# Archease and a Helical Binder: The Interface Residue by Residue

The target is archease from an Armatimonadota bacterium, and the binder is a 90-residue minibinder.

Target sequence: MCIRWYPSLRMTSERTFTILEHTADKGIYAKGRTMGEAFESAAYGMFSLFVNPKNYVPTASREVQIYADDREQLLWKWLSELIFDFEVEKRLPLDFRITDIDDTHLTAKVYYRKVGEDIEFRGSNVKAVTFHQLEVAEKDGIWHVQVYFDV

Starting design: QRYSEELRRARREYEEARAEYRRAYRKYYRSLAELYAEYERARRDSDDDDEKYAAYEEYKANRKKAYHEYMEAAEAYYRAYRKYRAALRQ

Predicted structure:
Amino acid sequence: MCIRWYPSLRMTSERTFTILEHTADKGIYAKGRTMGEAFESAAYGMFSLFVNPKNYVPTASREVQIYADDREQLLWKWLSELIFDFEVEKRLPLDFRITDIDDTHLTAKVYYRKVGEDIEFRGSNVKAVTFHQLEVAEKDGIWHVQVYFDV
Amino acid sequence: QRYSEELRRARREYEEARAEYRRAYRKYYRSLAELYAEYERARRDSDDDDEKYAAYEEYKANRKKAYHEYMEAAEAYYRAYRKYRAALRQ
Repeated sequence: MCIRWYPSLRMTSERTFTILEHTADKGIYAKGRTMGEAFESAAYGMFSLFVNPKNYVPTASREVQIYADDREQLLWKWLSELIFDFEVEKRLPLDFRITDIDDTHLTAKVYYRKVGEDIEFRGSNVKAVTFHQLEVAEKDGIWHVQVYFDV
Repeated sequence: QRYSEELRRARREYEEARAEYRRAYRKYYRSLAELYAEYERARRDSDDDDEKYAAYEEYKANRKKAYHEYMEAAEAYYRAYRKYRAALRQ
């Protein structure tokens, strides 16, 4: 049995999310040391609203390329693509690697497994990404994103 | 005034695009349900694996088409939103 080695998360790089508590809608505030890390955190946070991703292991991956008019639309399209994977393709995305990103374009690798009966869902799944308070910004060297969902 | 009219027009266009988007959203999810039901009937009625495979490929193609139509409405809504926000900052 391997001793679990847990590399500490980079103390100056924070890839994380927070569920927004003060609204009737469900939302995510996420951050990272780069825009890509913030987008990864947002994706992980979105699925965490209705599943526990750490309980499952990816079995496949795919490449994603997205074009948008600005940062906010890029975030919106990124999360919408993942909802497409879940709702239409019956894939459960579990991990995300943004490999290239700027204000209008991203490439990523999405790690997923098939949606199946062994997956424990909690609450209602996310149906759509909204424009309500949609924001992508950098402040003091940290990237933040904010987004709300229809559930 | 002239920019008050521009703001009112931008708001109206935004609200119209939002309504169109919400209709496209409902249509999209209704289409998904209909496409799945159509696929399941074709699969159950087939006695040939090649026909089952073809039915599944048709279902996937139609899902993708429906998604693209939905995304066109979503992009139009976003552009109207940006225009309205720009008018508010005048």

Every structure and every binding outcome described here was computed, not measured in a laboratory.

## Trp76 and Asp70

Trial 1 makes the mutation Ala74Asn in helix 2 of the binder. The predicted change in binding is a decrease. In the starting design, Ala74 packs against the target's Trp76. With Asn74 the model no longer settles on a reliable arrangement, so no new contact can be described. A likely reason is that asparagine is larger and more polar than alanine, which suits an aromatic neighbor poorly. The starting design remains the best design so far.

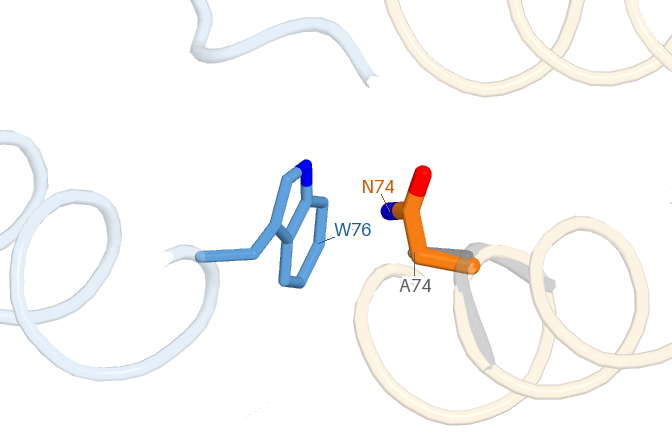
Ala74Asn in the binder, with the target's Trp76; the old side chain is gray, the new one orange and the target's residues blue. Throughout, dashed lines are the polar contacts of just the one model drawn; the text follows the consensus of the predictions, so the two can differ.

Trial 2 returns to the starting design and makes Tyr78Glu, also in helix 2. The binder bearing it is predicted to engage the target far less tightly than the best design so far. Tyr78 hydrogen-bonds to the target's Asp70 and packs against Asp70, Gln73 and Phe131. Glutamate brings a negative charge to a place where the target already has Asp69, Asp70 and Glu72, so repulsion probably contributes. The modelled complex is too uncertain to show where Glu78 goes. The mutation is dropped.

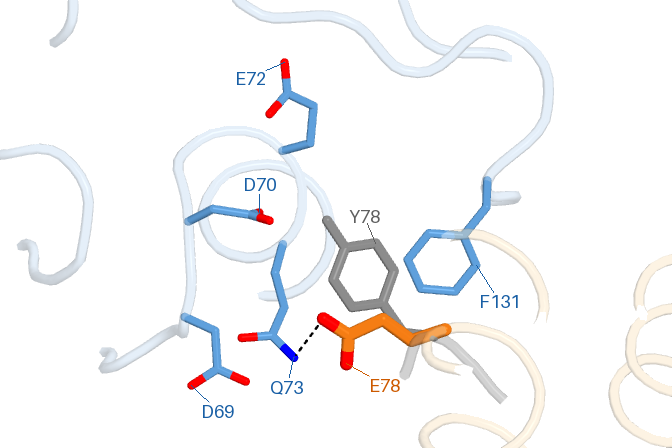
Tyr78Glu in the binder, with the target's Asp69, Asp70, Glu72, Gln73 and Phe131.

Trial 3 makes Arg82Met, one helical turn further along. With this mutation, the affinity of the binder for the target is predicted to fall by a large margin. Arg82 packs against the target's Asp70 and forms a salt bridge with it. Methionine has no charge with which to replace that bridge, which may explain the loss, although the pose of the variant is itself in doubt. The starting design stands.

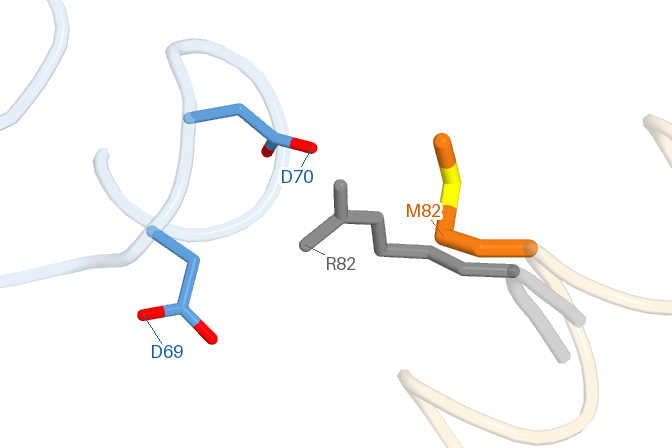
Arg82Met in the binder, with the target's Asp69 and Asp70.

## The Surface of Phe131

Trial 4 makes Tyr77Val in helix 2. Binding is predicted to decrease. The ring of Tyr77 packs against the target's Phe131. Valine is hydrophobic too, but it is smaller and has no ring, so it probably covers Phe131 less well. No dependable position for Val77 emerges from the model, and the mutation is not kept.

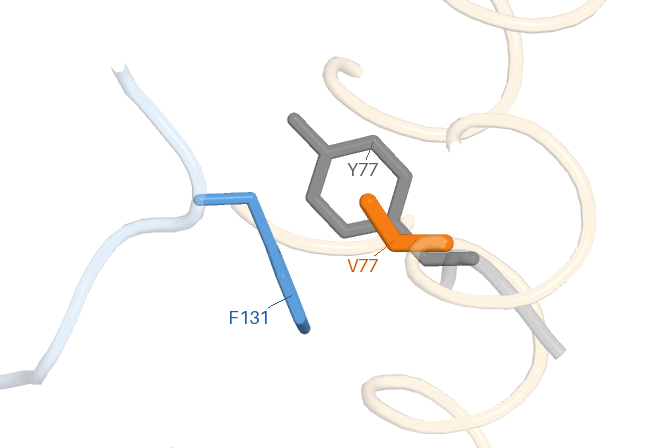
Tyr77Val in the binder, with the target's Phe131.

Trial 5 makes two mutations in neighboring residues, Tyr77Ile and Tyr78Lys. The doubly mutated binder is predicted to hold the target far less tightly than the best design so far. Together the two tyrosines supply packing on the target's Phe131, and Tyr78 adds its contacts with Asp70 and Gln73. Both rings are now gone, which is a plausible cause, but the trial cannot divide the loss between them. The new contacts are unresolved, and neither mutation is carried forward.

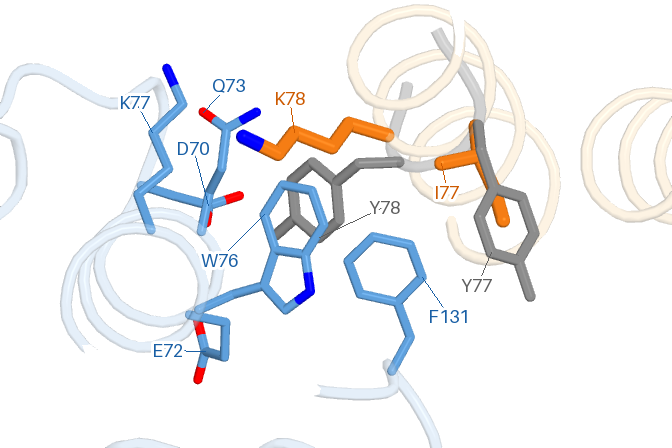
Tyr77Ile and Tyr78Lys in the binder, laid onto the earlier design's pose, with the target's Asp70, Glu72, Gln73, Trp76, Lys77 and Phe131.

## From Phe84 to Lys77

Trial 6 combines Tyr67Ile and Arg79Asn. With both in place, the association with the target is predicted to deteriorate greatly. In the starting design, Tyr67 packs against the target's Phe84, and Arg79 forms a salt bridge with the target's Asp69. The pair of mutations removes an aromatic ring and a positive charge, and either loss could matter. The model gives no trustworthy pose, and the best design so far is unchanged.

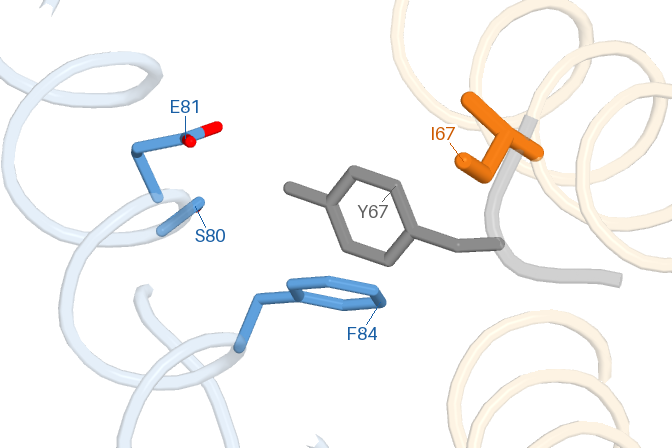
Tyr67Ile in the binder, with the target's Ser80, Glu81 and Phe84.

Trial 7 makes Tyr81Val, near the end of helix 2. The affinity is predicted to fall steeply. Tyr81 is another binder residue that packs against the target's Phe131. As at position 77, valine offers less surface and no ring, a probable reason for the loss. Where Val81 would sit remains unclear, and Tyr81 is retained.

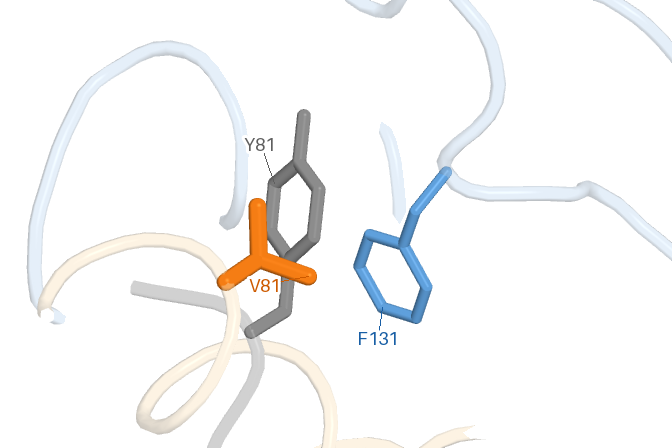
Tyr81Val in the binder, with the target's Phe131.

Trial 8 makes Ala74Arg and Glu75Phe together. The predicted change in binding is a large decrease. Before the change, Ala74 packs against the target's Trp76, while Glu75 packs against Lys77 and forms a salt bridge with it. The variant puts a long, charged side chain beside the tryptophan and gives up the negative charge facing the lysine. Either may be to blame, and the ill-defined pose does not help to separate them. Both mutations are discarded.

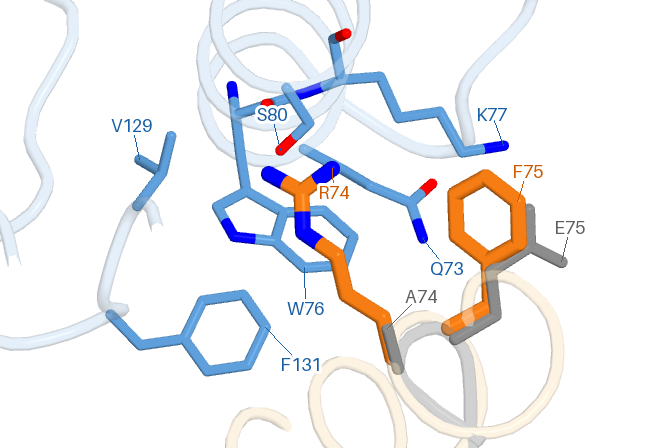
Ala74Arg and Glu75Phe in the binder, laid onto the earlier design's pose, with the target's Gln73, Trp76, Lys77, Ser80, Val129 and Phe131.

## Around Val88

Trial 9 makes Tyr21Phe in helix 1 and Arg63Glu in helix 2. The binder carrying both is predicted to engage the target less tightly than the best design so far. Tyr21 has only marginal contact with the target's Ala128 and Val129. Arg63 does more: it packs against the target's Val88 and hydrogen-bonds to its backbone. Glutamate at position 63 would lie near the target's acidic Glu87 and Glu89, a possible source of repulsion, but the trial does not isolate it. The variant's contacts cannot be read with confidence, and the starting design is kept.

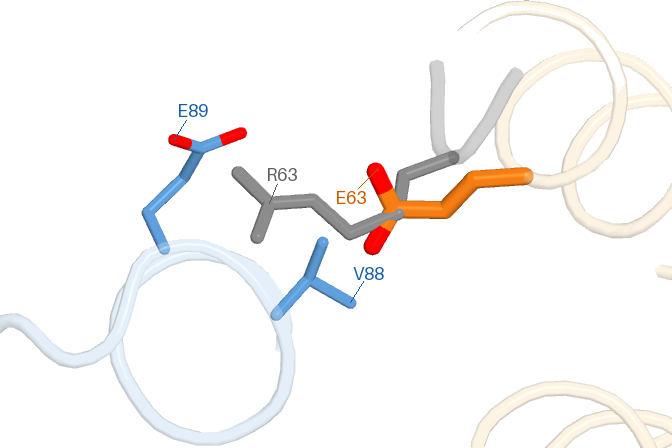
Arg63Glu in the binder, with the target's Val88 and Glu89.

Trial 10 makes Arg63Met alone. With this mutation, the association with the target is predicted to improve greatly. Met63 gives up the hydrogen bond to the backbone of Val88 but still packs against that residue, and its uncharged, flexible side chain is probably a better match for valine. Elsewhere, Tyr29 gains a hydrogen bond to the target's Glu87, Tyr36 packs against Lys90, and Tyr59 hydrogen-bonds to the backbone of Val88. The salt bridge from Arg79 to Asp69 is lost. Arg63Met is carried forward in the new best design so far.

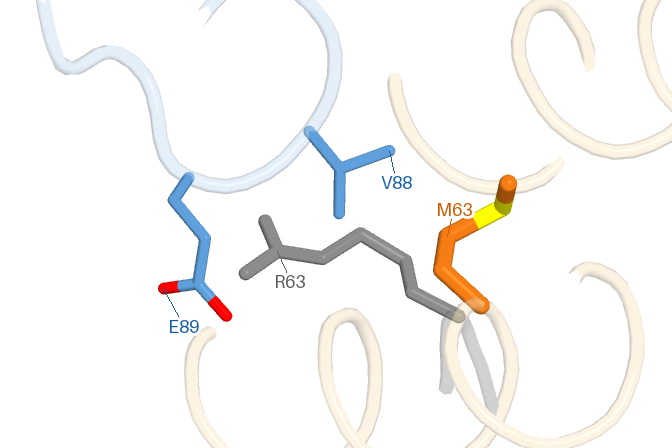
Arg63Met in the binder, with the target's Val88 and Glu89.

## Trp76 and the Far End of Helix 2

Trial 11 adds Ala74Gly to the design with Met63. The affinity is predicted to rise. Gly74 itself makes only slight contact with the target's Trp76 and Phe131, but the binder's Tyr21 now packs against both, and Tyr29 packs against Lys127. The smaller residue may leave room for Tyr21 to approach. Ala74Gly joins Arg63Met in the best design so far.

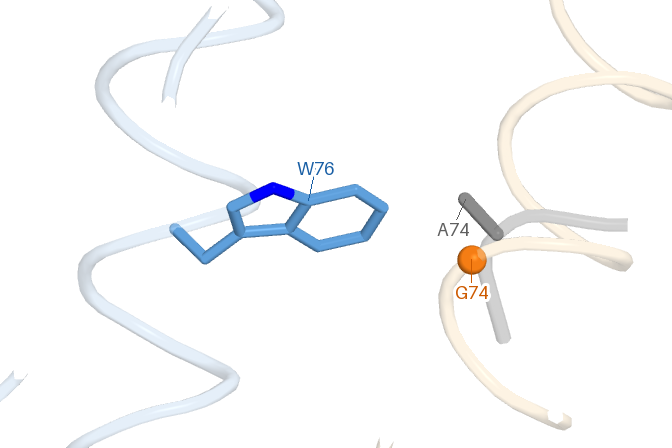
Ala74Gly in the binder, with the target's Trp76.

Trial 12 makes Lys83Arg. No real change in binding is predicted. Neither Lys83 nor Arg83 keeps a lasting contact with the target, and both are positively charged, so a neutral result is unsurprising. The mutation is not adopted.

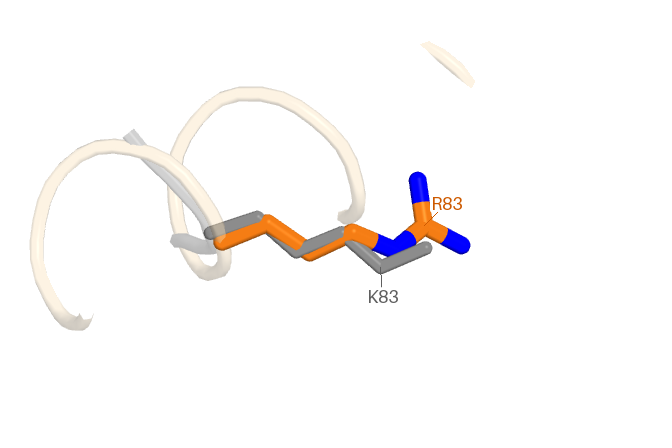
Lys83Arg in the binder, with no target residue close enough to be drawn.

## Ser80, Phe84 and Their Neighbors

Trial 13 makes Tyr67Phe. The binder is predicted to engage the target about as tightly as the best design so far. Tyr67 hydrogen-bonds to the backbone of the target's Ser80 and Glu81 and packs against Phe84. Phe67 loses those hydrogen bonds but keeps its ring on Phe84 and also packs against Ser80. The retained aromatic packing probably offsets the missing hydroxyl. Contacts shift elsewhere too: Tyr25 gains a hydrogen bond to Asp150, for example, while Tyr36 leaves Lys90. Tyr67 stays.

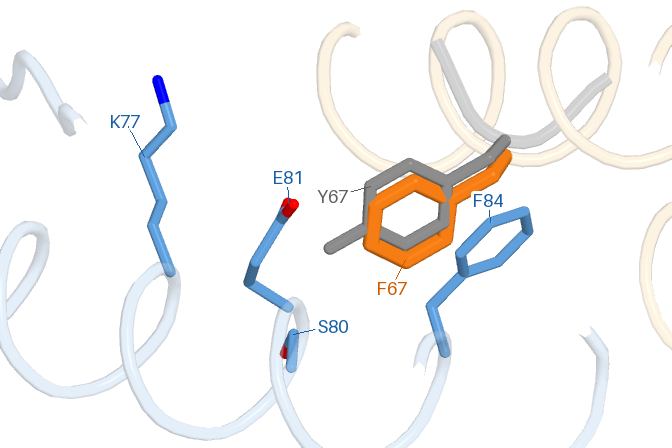
Tyr67Phe in the binder, with the target's Lys77, Ser80, Glu81 and Phe84.

Trial 14 makes Tyr70Arg and Met71Phe. With the two together, the association is predicted to deteriorate greatly. Yet Arg70 gains a hydrogen bond to the backbone of the target's Lys127, and Phe71 still packs against Trp76, exchanging Ser80 for Lys77. Tyr21 loses its packing on Phe131, and Tyr67 its hydrogen bond to the backbone of Glu81. These modest exchanges do not account for so large a drop, nor do they show which mutation causes it. Neither is kept.

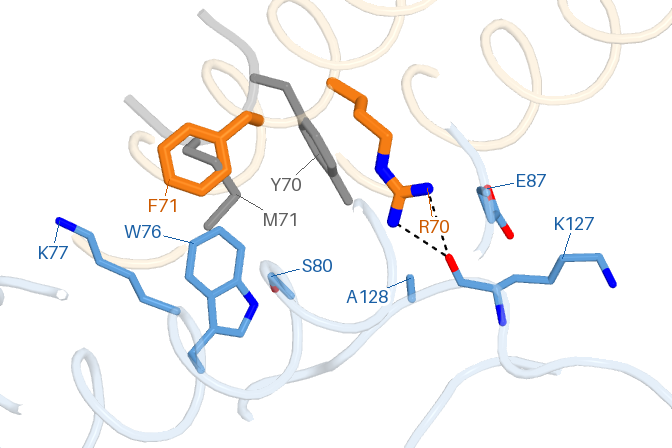
Tyr70Arg and Met71Phe in the binder, with the target's Trp76, Lys77, Ser80, Glu87, Lys127 and Ala128.

## Glu89 and Its Surroundings

Trial 15 makes Tyr21Asn and Lys64Glu. Binding is predicted to hold at about the same level. Asn21 loses the packing on the target's Trp76 and Phe131. Glu64 still packs against Phe84, but its negative charge lies close to that of Glu89. Tyr56 gains a hydrogen bond to Glu89, which may compensate in part. The contacts do not fully explain the balance, and the best design so far does not change.

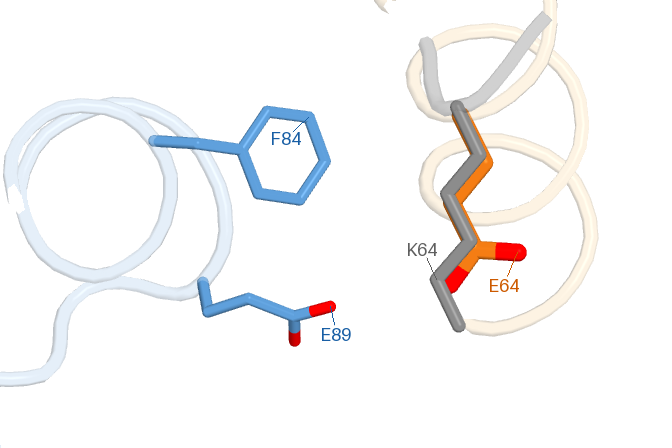
Lys64Glu in the binder, with the target's Phe84 and Glu89.

Trial 16 makes Lys60Val and Arg82Lys. The affinity of the binder is predicted to rise. Val60 exchanges a salt bridge with the target's Glu89 for packing against the same residue, and Tyr56 gains a hydrogen bond to the backbone there. Lys82 preserves the salt bridge with Asp70, as expected of another positively charged side chain. The contacts do not reveal which mutation brings the gain. Both are carried forward with Met63 and Gly74.

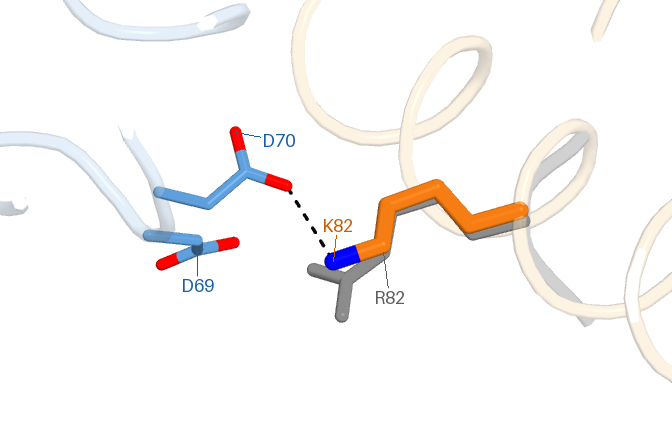
Arg82Lys in the binder, with the target's Asp69 and Asp70.

Trial 17 makes Tyr67Phe again, now in this newer design. The predicted change in binding is once more close to none. The hydrogen bonds to the backbone of the target's Ser80 and Glu81 disappear, while packing on Phe84 remains and contact with Ser80 is added. As before, the ring probably matters more than the hydroxyl. Tyr67 is retained.

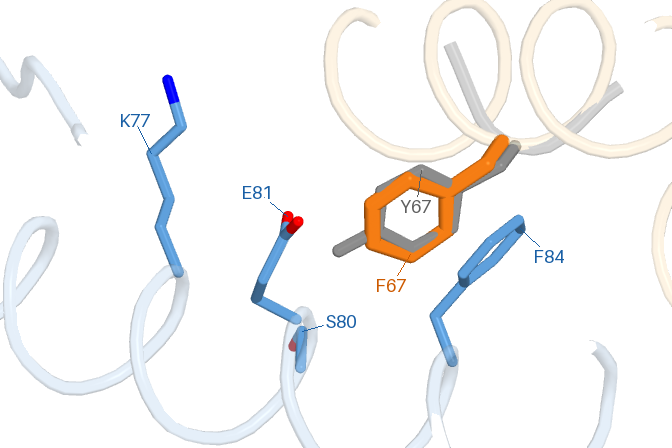
Tyr67Phe in the binder, with the target's Lys77, Ser80, Glu81 and Phe84.

## The Final Design

The best design overall is the one from trial 16, carrying Lys60Val, Arg63Met, Ala74Gly and Arg82Lys. It is predicted to bind far more tightly than the starting design, and its modelled interface is confident.

Final design: QRYSEELRRARREYEEARAEYRRAYRKYYRSLAELYAEYERARRDSDDDDEKYAAYEEYVANMKKAYHEYMEAGEAYYRAYKKYRAALRQ

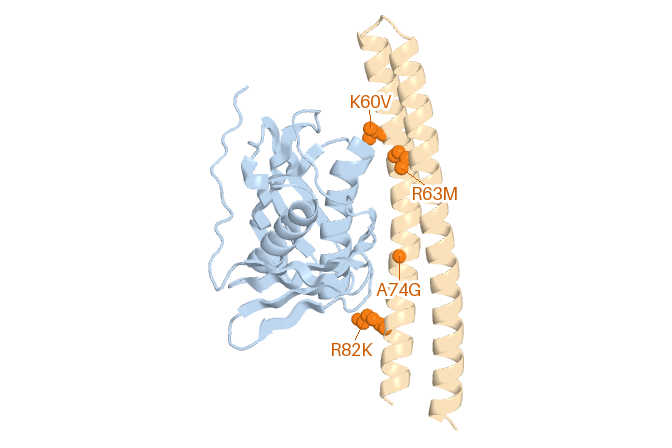
The whole final complex, with the target in pale blue, the binder in pale orange and the side chains that differ from the start as orange spheres.

## What This Target Wants from a Binder

The predictions favor a binder whose second helix carries most of the interface. Opposite the target's Val88, position 63 calls for an uncharged, hydrophobic side chain: methionine is the clearest single gain. Glutamate fared poorly there, though alongside a second mutation.

Beside Trp76, position 74 should stay very small. Glycine is favored over alanine, asparagine is disfavored, and arginine failed in company with another change. Near Phe131, the predictions favor tyrosine at positions 77, 78 and 81; valine costs binding at 77 and 81, although Tyr81 has no listed contact in the final interface. Against Phe84, position 67 needs an aromatic ring, and tyrosine and phenylalanine serve about equally. The poor result with isoleucine agrees, but it came with the loss of Arg79.

Charge should complement the target. Position 82 favors a positive side chain facing Asp70: methionine there is very costly, while lysine keeps the salt bridge. Glutamate at position 78, in the same acidic neighborhood, is best avoided. Glu75 opposite Lys77 and Arg79 opposite Asp69 are sensible to keep, though neither was tested alone. Valine at position 60 is acceptable near Glu89, but its own contribution remains unknown, as do those of the paired changes at positions 21, 64, 70 and 71.